A phenylalanine near the C-terminus, in a stretch rich in arginines, is the landmark of this site. It belongs to the co-chaperone HscB C-terminal oligomerisation domain-containing protein from Guyparkeria sp. SCN-R1, and the binder is an antibody Fv. The structures are all models, and every verdict on binding is a prediction drawn from them, not a measurement.

Target sequence: MRDDVKEFKARIGMARAAQSGPPEDELRARIESDPTDCEAREALAAKLAIRNDIEGALEQNYQIMLRDRSYNEDAGRRGLIDLFEMLGDSHPLTRQYRRKMFGLLH

Starting antibody: VH: QVQLKQSGPGLVQPGGSLSITCTVSGFSLTSSGVHWVRQSPGKGLEWLGVIWDDGTTVYNTPFTSRLSINKDNSKSQVFFKMNSLQSNDTAIYYCARDSEEELLVLDYWGQGTLVTVSA VL: DIQMTQSPVILSVSPGERVSFSCRASQSIGDYVHWYQQRTNGSPRLLIKYAKVLESGIPSRFSGSGSGTDFTLSINSVESEDIADYYCQQNLLKPVTFGAGTKLELK

Predicted starting complex, target first:
Amino acid sequence: MRDDVKEFKARIGMARAAQSGPPEDELRARIESDPTDCEAREALAAKLAIRNDIEGALEQNYQIMLRDRSYNEDAGRRGLIDLFEMLGDSHPLTRQYRRKMFGLLH
Amino acid sequence: QVQLKQSGPGLVQPGGSLSITCTVSGFSLTSSGVHWVRQSPGKGLEWLGVIWDDGTTVYNTPFTSRLSINKDNSKSQVFFKMNSLQSNDTAIYYCARDSEEELLVLDYWGQGTLVTVSA
Amino acid sequence: DIQMTQSPVILSVSPGERVSFSCRASQSIGDYVHWYQQRTNGSPRLLIKYAKVLESGIPSRFSGSGSGTDFTLSINSVESEDIADYYCQQNLLKPVTFGAGTKLELK
Repeated sequence: MRDDVKEFKARIGMARAAQSGPPEDELRARIESDPTDCEAREALAAKLAIRNDIEGALEQNYQIMLRDRSYNEDAGRRGLIDLFEMLGDSHPLTRQYRRKMFGLLH
Repeated sequence: QVQLKQSGPGLVQPGGSLSITCTVSGFSLTSSGVHWVRQSPGKGLEWLGVIWDDGTTVYNTPFTSRLSINKDNSKSQVFFKMNSLQSNDTAIYYCARDSEEELLVLDYWGQGTLVTVSA
Repeated sequence: DIQMTQSPVILSVSPGERVSFSCRASQSIGDYVHWYQQRTNGSPRLLIKYAKVLESGIPSRFSGSGSGTDFTLSINSVESEDIADYYCQQNLLKPVTFGAGTKLELK
């Protein structure tokens, strides 16, 4: 049984990040000009999650891990784990991204 | 009902090759991946690699140059081959099923194959 | 690699006692920790998945707890059949890694 308090706190954090950040098209432009802009990727992931684009949110967090594993206290890893907890372990997207995440070198 | 049966023990000379066949029953190799893990006094339980249900493989980095995992879905067999064995490769080698419901959880294990590399 | 550190190396207990096994991850891994039992001359046997979820067929005296870096396996009343080595394993990042194990023995 997953920790419901942990999931609830993750949902609050994503909602706050989505409300306070730049608009989505501005974040995408920043990432296009600098693919290593993990601050923009983190903010975009939150906005995507709130509007229920979970695959997009997963991809942004995965890209953070690829480009800067230690960014903001392992934010990419933490974001992926939060989304897996929301989806459940048997969800196709969870399985897909866990395989992708498992393939990353340390 | 789920079973993984491994080919018997092996004696390998230094520099030689190891081949182990893992024959599975009670599940399909098209539904689950199979992992290989070895156990030795020096390094304990050490993950070697996996062959996924779709046939793709992932190897632990120190072994990528000398390890090959293949399978034959119709025969329910997974083949483990490792080259260039040395004395520190002496271990019990296991195959284990990747759980059908959870990824990278090893829910059923073979009986183990003792491999001795003579000095 | 994510290191999994188990302590103590050996636990000596009497039947009926409560015992706890400690496992610490070198990096935060959420609940992606699993516990295995290995009896003498046996293969590892999955006990607990995702830190807390008891595998089907495992006695309810086994339980797990923890998240992040610190994880605990507990047996609330040890039975003679529980004499074995116990291993934790993480599966969040490649390579899969195991702790060195804790041996449970009877006094």

Numbering runs sequentially along each chain. Antibody residues are marked heavy-chain or light-chain, and unmarked ones belong to the target. The starting antibody is the first working design.

## Design 1

What happens with serine in place of light-chain Gly30, which grazes Ile81, and aspartate in place of light-chain Asn91, which makes a backbone hydrogen bond to Arg98?

The pair is predicted to improve binding and becomes the working design. The serine hydrogen-bonds to Lys6 and rests against Ile81, while the aspartate keeps the backbone bond and adds a salt bridge to Arg98. Either swap could explain the gain.

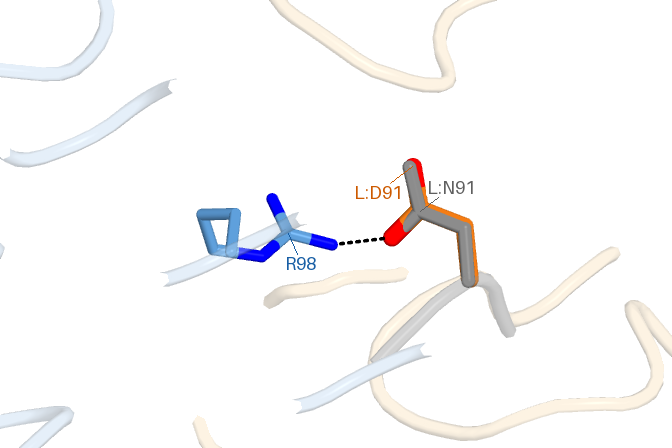
Aspartate in place of light-chain Asn91 beside Arg98, with the old side chain gray, the new one orange and the target blue. Here and below, any dashes link polar atoms that lie close in one sampled model; the description keeps to bonds found in a majority of the models.

## Design 2

Light-chain Ser30 touches Lys6 and Ile81, and light-chain Leu93 lies against Met101. How do glycine and tyrosine, respectively, fare in their places?

This design is predicted to bind worse and is set aside. The glycine holds no lasting contact, the tyrosine leans on Arg77 instead of Met101, and light-chain Gln27 and Ser28 lose their hydrogen bonds to Arg77. Both swaps may contribute.

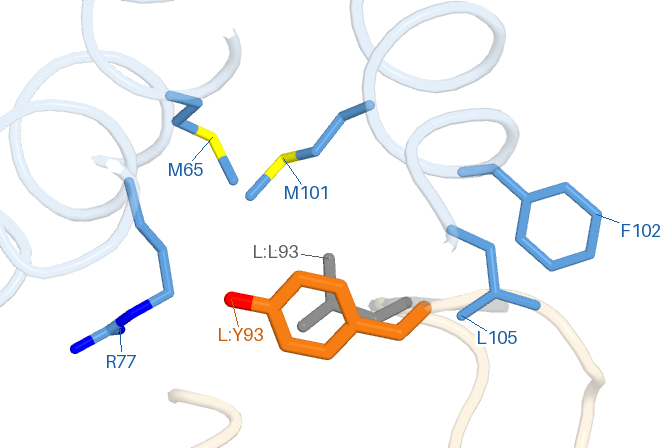
Tyrosine in place of light-chain Leu93, near Arg77, Met101 and Phe102.

## Design 3

Heavy-chain Leu103 sits against Arg98 and Arg99, and light-chain Tyr32 against Ile81 and Arg98. What does glutamine in place of each do?

Predicted binding is far worse, and the working design stands. The complex cannot be modelled reliably, so new contacts are unknown. Losing nonpolar surface around Arg98 is a plausible cause, though the swaps cannot be separated.

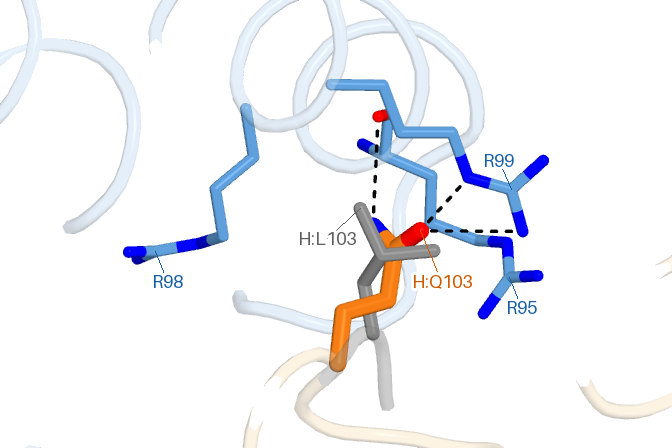
Glutamine in place of heavy-chain Leu103, with Arg95, Arg98 and Arg99.

## Design 4

What follows from isoleucine in place of heavy-chain Val58, which just brushes Phe102, and glycine in place of light-chain Ser30, the partner of Lys6 and Ile81?

The swaps are predicted to impair binding and are dropped. The isoleucine reaches Phe102, but the glycine only grazes Ile81, and both light-chain positions 30 and 67 lose their hydrogen bonds to Lys6. Glycine here is shared with Design 2, which suggests that the serine is useful.

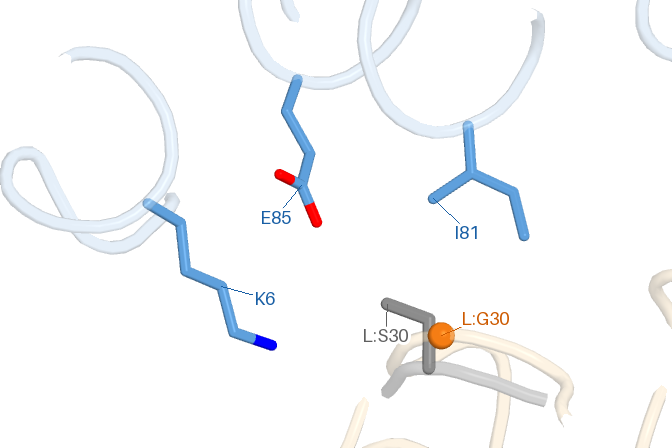
Glycine in place of light-chain Ser30, near Lys6, Ile81 and Glu85.

## Design 5

Heavy-chain Thr56 hydrogen-bonds to Arg99. What is the effect of aspartate in its place?

The result is predicted to bind better and takes over as the working design. The hydrogen bond becomes a salt bridge, alongside those from heavy-chain Asp53 and Asp54. This swap comes alone, so it earns the credit, probably by matching the arginine's positive charge.

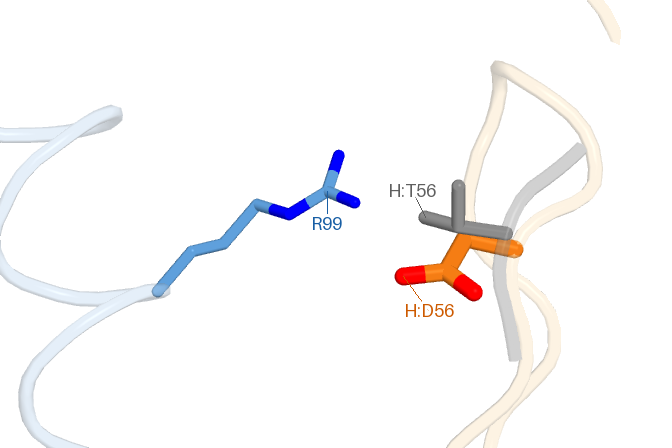
Aspartate in place of heavy-chain Thr56, beside Arg99.

## Design 6

How does the antibody respond to valine in place of light-chain Tyr32, whose ring lies against Ile81 and Arg98?

It is predicted to bind far worse, so the tyrosine stays. No dependable model of the complex emerges. Valine is nonpolar but short, and probably cannot span both residues as a broad ring does. Losing the tyrosine could also account for Design 3.

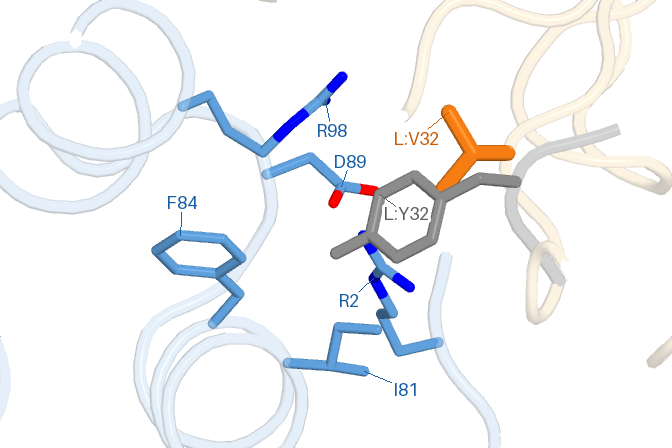
Valine in place of light-chain Tyr32, near Ile81, Phe84 and Arg98.

## Design 7

Heavy-chain Leu103 touches Arg98 and Arg99, and light-chain Val96 touches Phe102. What comes of valine in place of the former and serine in place of the latter?

Together they are predicted to improve binding, and both enter the working design. The valine settles against Arg95 and Arg98, and the serine still meets Phe102. Backbone hydrogen bonds form from heavy-chain Glu102 to Arg95 and from light-chain Lys94 to Phe102. Smaller side chains may let the loops seat more closely, but neither swap is tested alone.

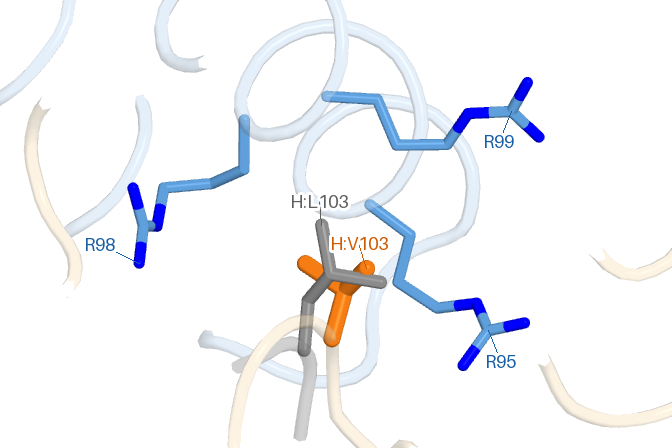
Valine in place of heavy-chain Leu103, with Arg95, Arg98 and Arg99.

## Design 8

Heavy-chain Leu104 rests on Arg98 and Phe102. What does tryptophan in its place do?

The swap is predicted to impair binding severely and is discarded. The tryptophan keeps both contacts and reaches Arg99, but heavy-chain Val103 stops packing against Arg98 and heavy-chain Glu102 loses its bond to Arg95. The large ring probably displaces the loop, so touching more residues need not mean fitting better.

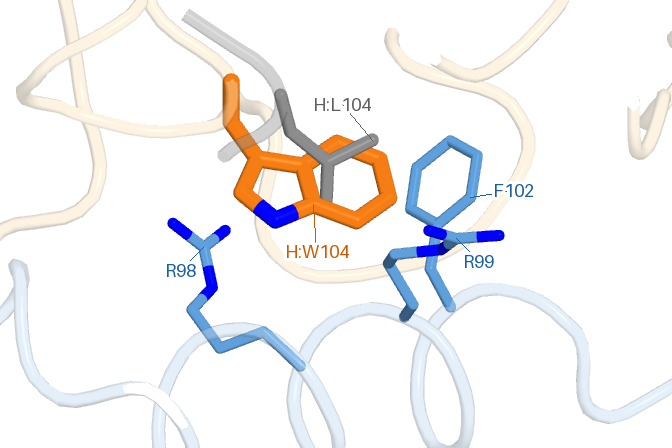
Tryptophan in place of heavy-chain Leu104, among Arg98, Arg99 and Phe102.

## Design 9

Light-chain Tyr50 touches Arg2 and Asp89, and light-chain Asp91 pairs with Arg98. What changes with phenylalanine and methionine, respectively, in their places?

Predicted binding is about the same, and the working design is retained. The phenylalanine keeps only Asp89. The methionine gives up the salt bridge, preserves the backbone bond to Arg98 and reaches Phe102. New packing may offset the lost charge pair.

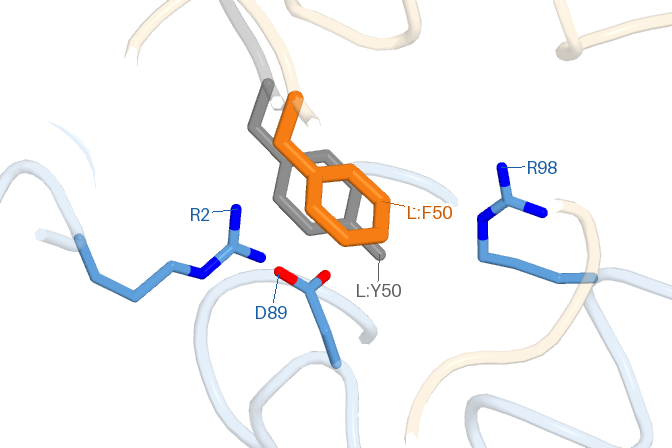
Phenylalanine in place of light-chain Tyr50, near Arg2, Asp89 and Arg98.

## Design 10

What about lysine in place of heavy-chain Leu104, which lies on Arg98 and Phe102, and arginine in place of light-chain Ser28, which has a backbone hydrogen bond to Arg77?

This combination is predicted to bind worse and is not kept. The lysine finds no stable partner, while the arginine retains the backbone bond but sits close to Arg78. Adding positive charge to an arginine-rich face and losing the leucine's packing are both likely costs.

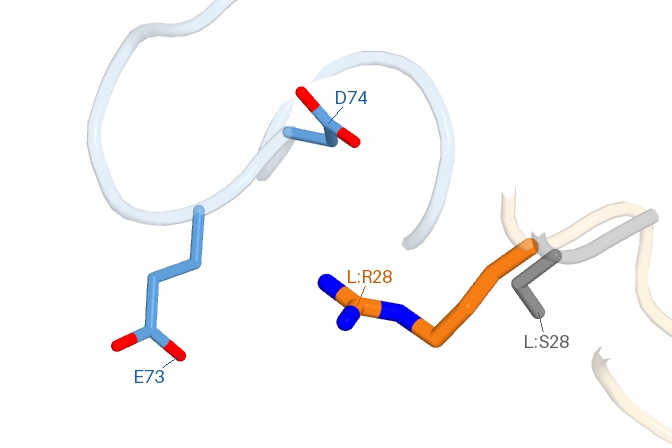
Arginine in place of light-chain Ser28, with Glu73 and Asp74.

## Design 11

Heavy-chain Val103 contacts Arg95 and Arg98, while light-chain Leu92 nestles among Arg77, Ile81 and Met101. How do leucine and glutamine, respectively, do in their places?

Binding is predicted to be much worse, and neither swap is adopted. The leucine keeps the valine's contacts and adds Arg99. The glutamine hydrogen-bonds to Arg77 but leaves Ile81 and Met101. Since earlier working designs carry this leucine, suspicion falls mainly on the glutamine, a polar group in a largely nonpolar spot.

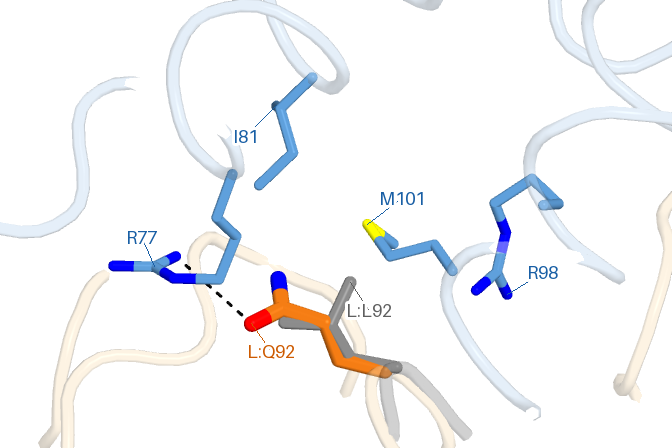
Glutamine in place of light-chain Leu92, among Arg77, Ile81, Arg98 and Met101.

## Design 12

Heavy-chain Asp53 forms a salt bridge with Arg99. What happens with glutamine in its place?

The prediction hardly moves, and the aspartate remains. The glutamine only skims Arg95 and Arg99. Heavy-chain Asp54 and Asp56 still pair with Arg99, which probably makes this charge dispensable.

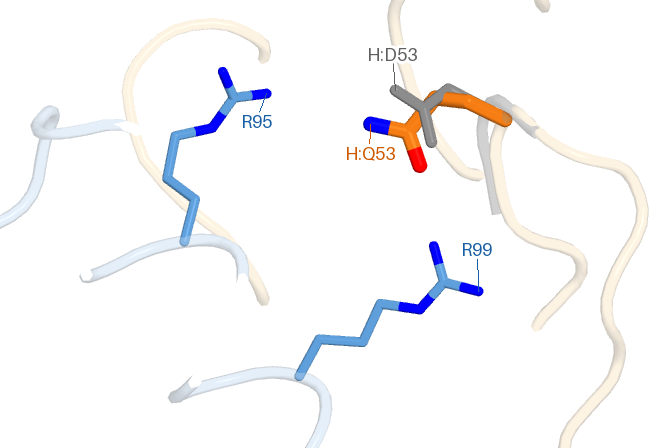
Glutamine in place of heavy-chain Asp53, near Arg95 and Arg99.

## Design 13

What results from lysine in place of light-chain Ser30, which meets Lys6 and Ile81, and isoleucine in place of light-chain Leu93, which meets Met101?

The pair is predicted to impair binding and is left behind. The lysine keeps Ile81 and forms a salt bridge with Glu85, but loses the bond to Lys6. The isoleucine moves from Met101 to His106. The new charge pair apparently does not repay these losses.

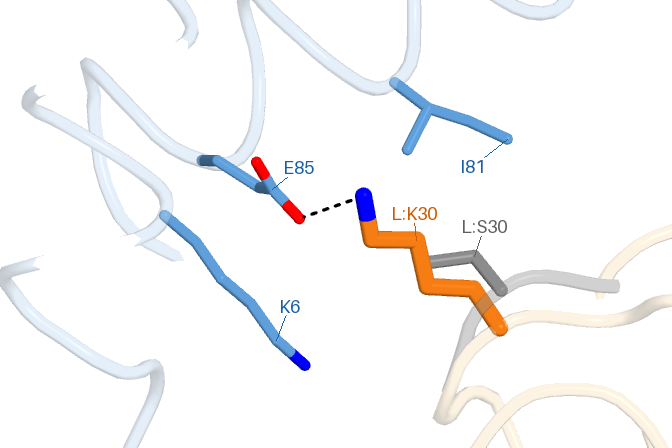
Lysine in place of light-chain Ser30, with Lys6, Ile81 and Glu85.

## Design 14

Heavy-chain Asp54 pairs with Arg99, and light-chain Asp31 pairs with Arg2 while lying near the like-charged Glu85. What do glutamate and serine, respectively, bring in their places?

Predicted binding is essentially unchanged, as is the working design. The glutamate keeps the bridge to Arg99, though heavy-chain Asp56 loses its own. The serine has no steady partner, so lost attraction and relieved repulsion may cancel.

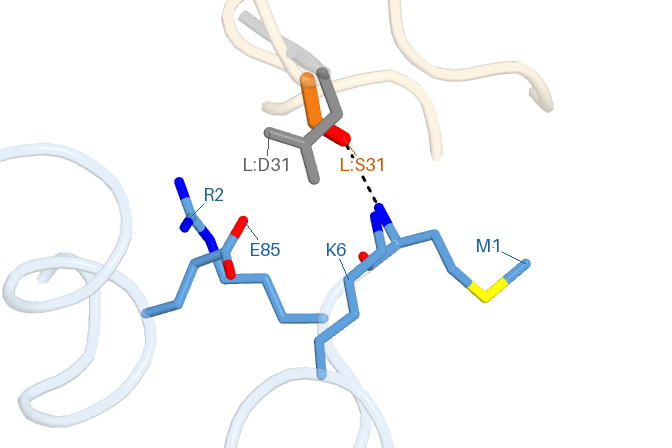
Serine in place of light-chain Asp31, near Arg2, Lys6 and Glu85.

## Design 15

Light-chain Gln27 hydrogen-bonds to Arg77, and light-chain Tyr32 covers Ile81 and Arg98. How do tryptophan and isoleucine, respectively, perform in their places?

This design is predicted to bind worse and is not carried forward. The tryptophan leaves Arg77 for Arg69, and the isoleucine keeps Arg98 but misses Ile81. That fits a preference for tyrosine's reach, although the lost hydrogen bond may also matter.

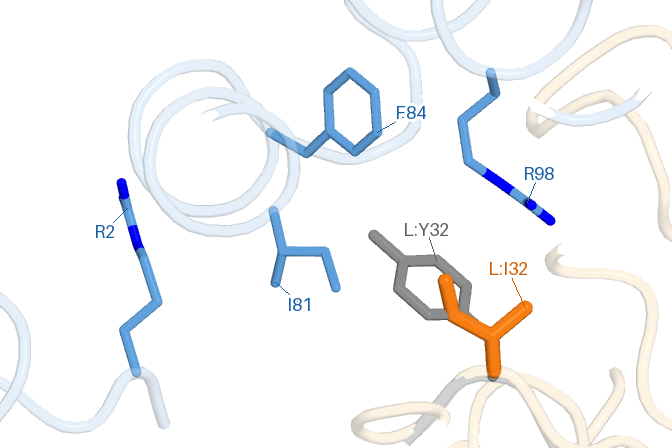
Isoleucine in place of light-chain Tyr32, near Ile81, Phe84 and Arg98.

## What the target wants

Design 7 is the best overall, and is predicted to bind far better than the starting antibody. It carries heavy-chain Asp56 and Val103 with light-chain Ser30, Asp91 and Ser96.

Final antibody: VH: QVQLKQSGPGLVQPGGSLSITCTVSGFSLTSSGVHWVRQSPGKGLEWLGVIWDDGDTVYNTPFTSRLSINKDNSKSQVFFKMNSLQSNDTAIYYCARDSEEEVLVLDYWGQGTLVTVSA VL: DIQMTQSPVILSVSPGERVSFSCRASQSISDYVHWYQQRTNGSPRLLIKYAKVLESGIPSRFSGSGSGTDFTLSINSVESEDIADYYCQQDLLKPSTFGAGTKLELK

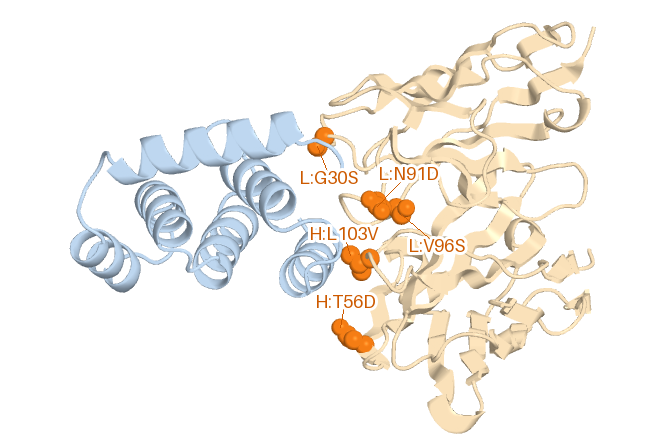
The final complex, with the target pale blue, the antibody pale orange and the side chains that differ from the start as orange spheres.

The predictions favor close packing on Ile81, Arg98, Met101 and Phe102. This calls for tyrosine at light-chain 32, leucine at heavy-chain 104 and probably leucine at light-chain 92 and 93. Valine at heavy-chain 103 and serine at light-chain 96 are favored as a pair.

Around that core, the models favor acidic side chains facing Arg99, notably aspartate at heavy-chain 56, a serine at light-chain 30 for Lys6, and retained hydrogen bonds to Arg77. Light-chain 31, 50 and 91 and heavy-chain 53 and 54 appear more forgiving. The predictions argue against shrinking the light-chain tyrosine at 32, crowding heavy-chain 104, putting polar groups in place of the core leucines, or adding positive charge beside the target's arginines.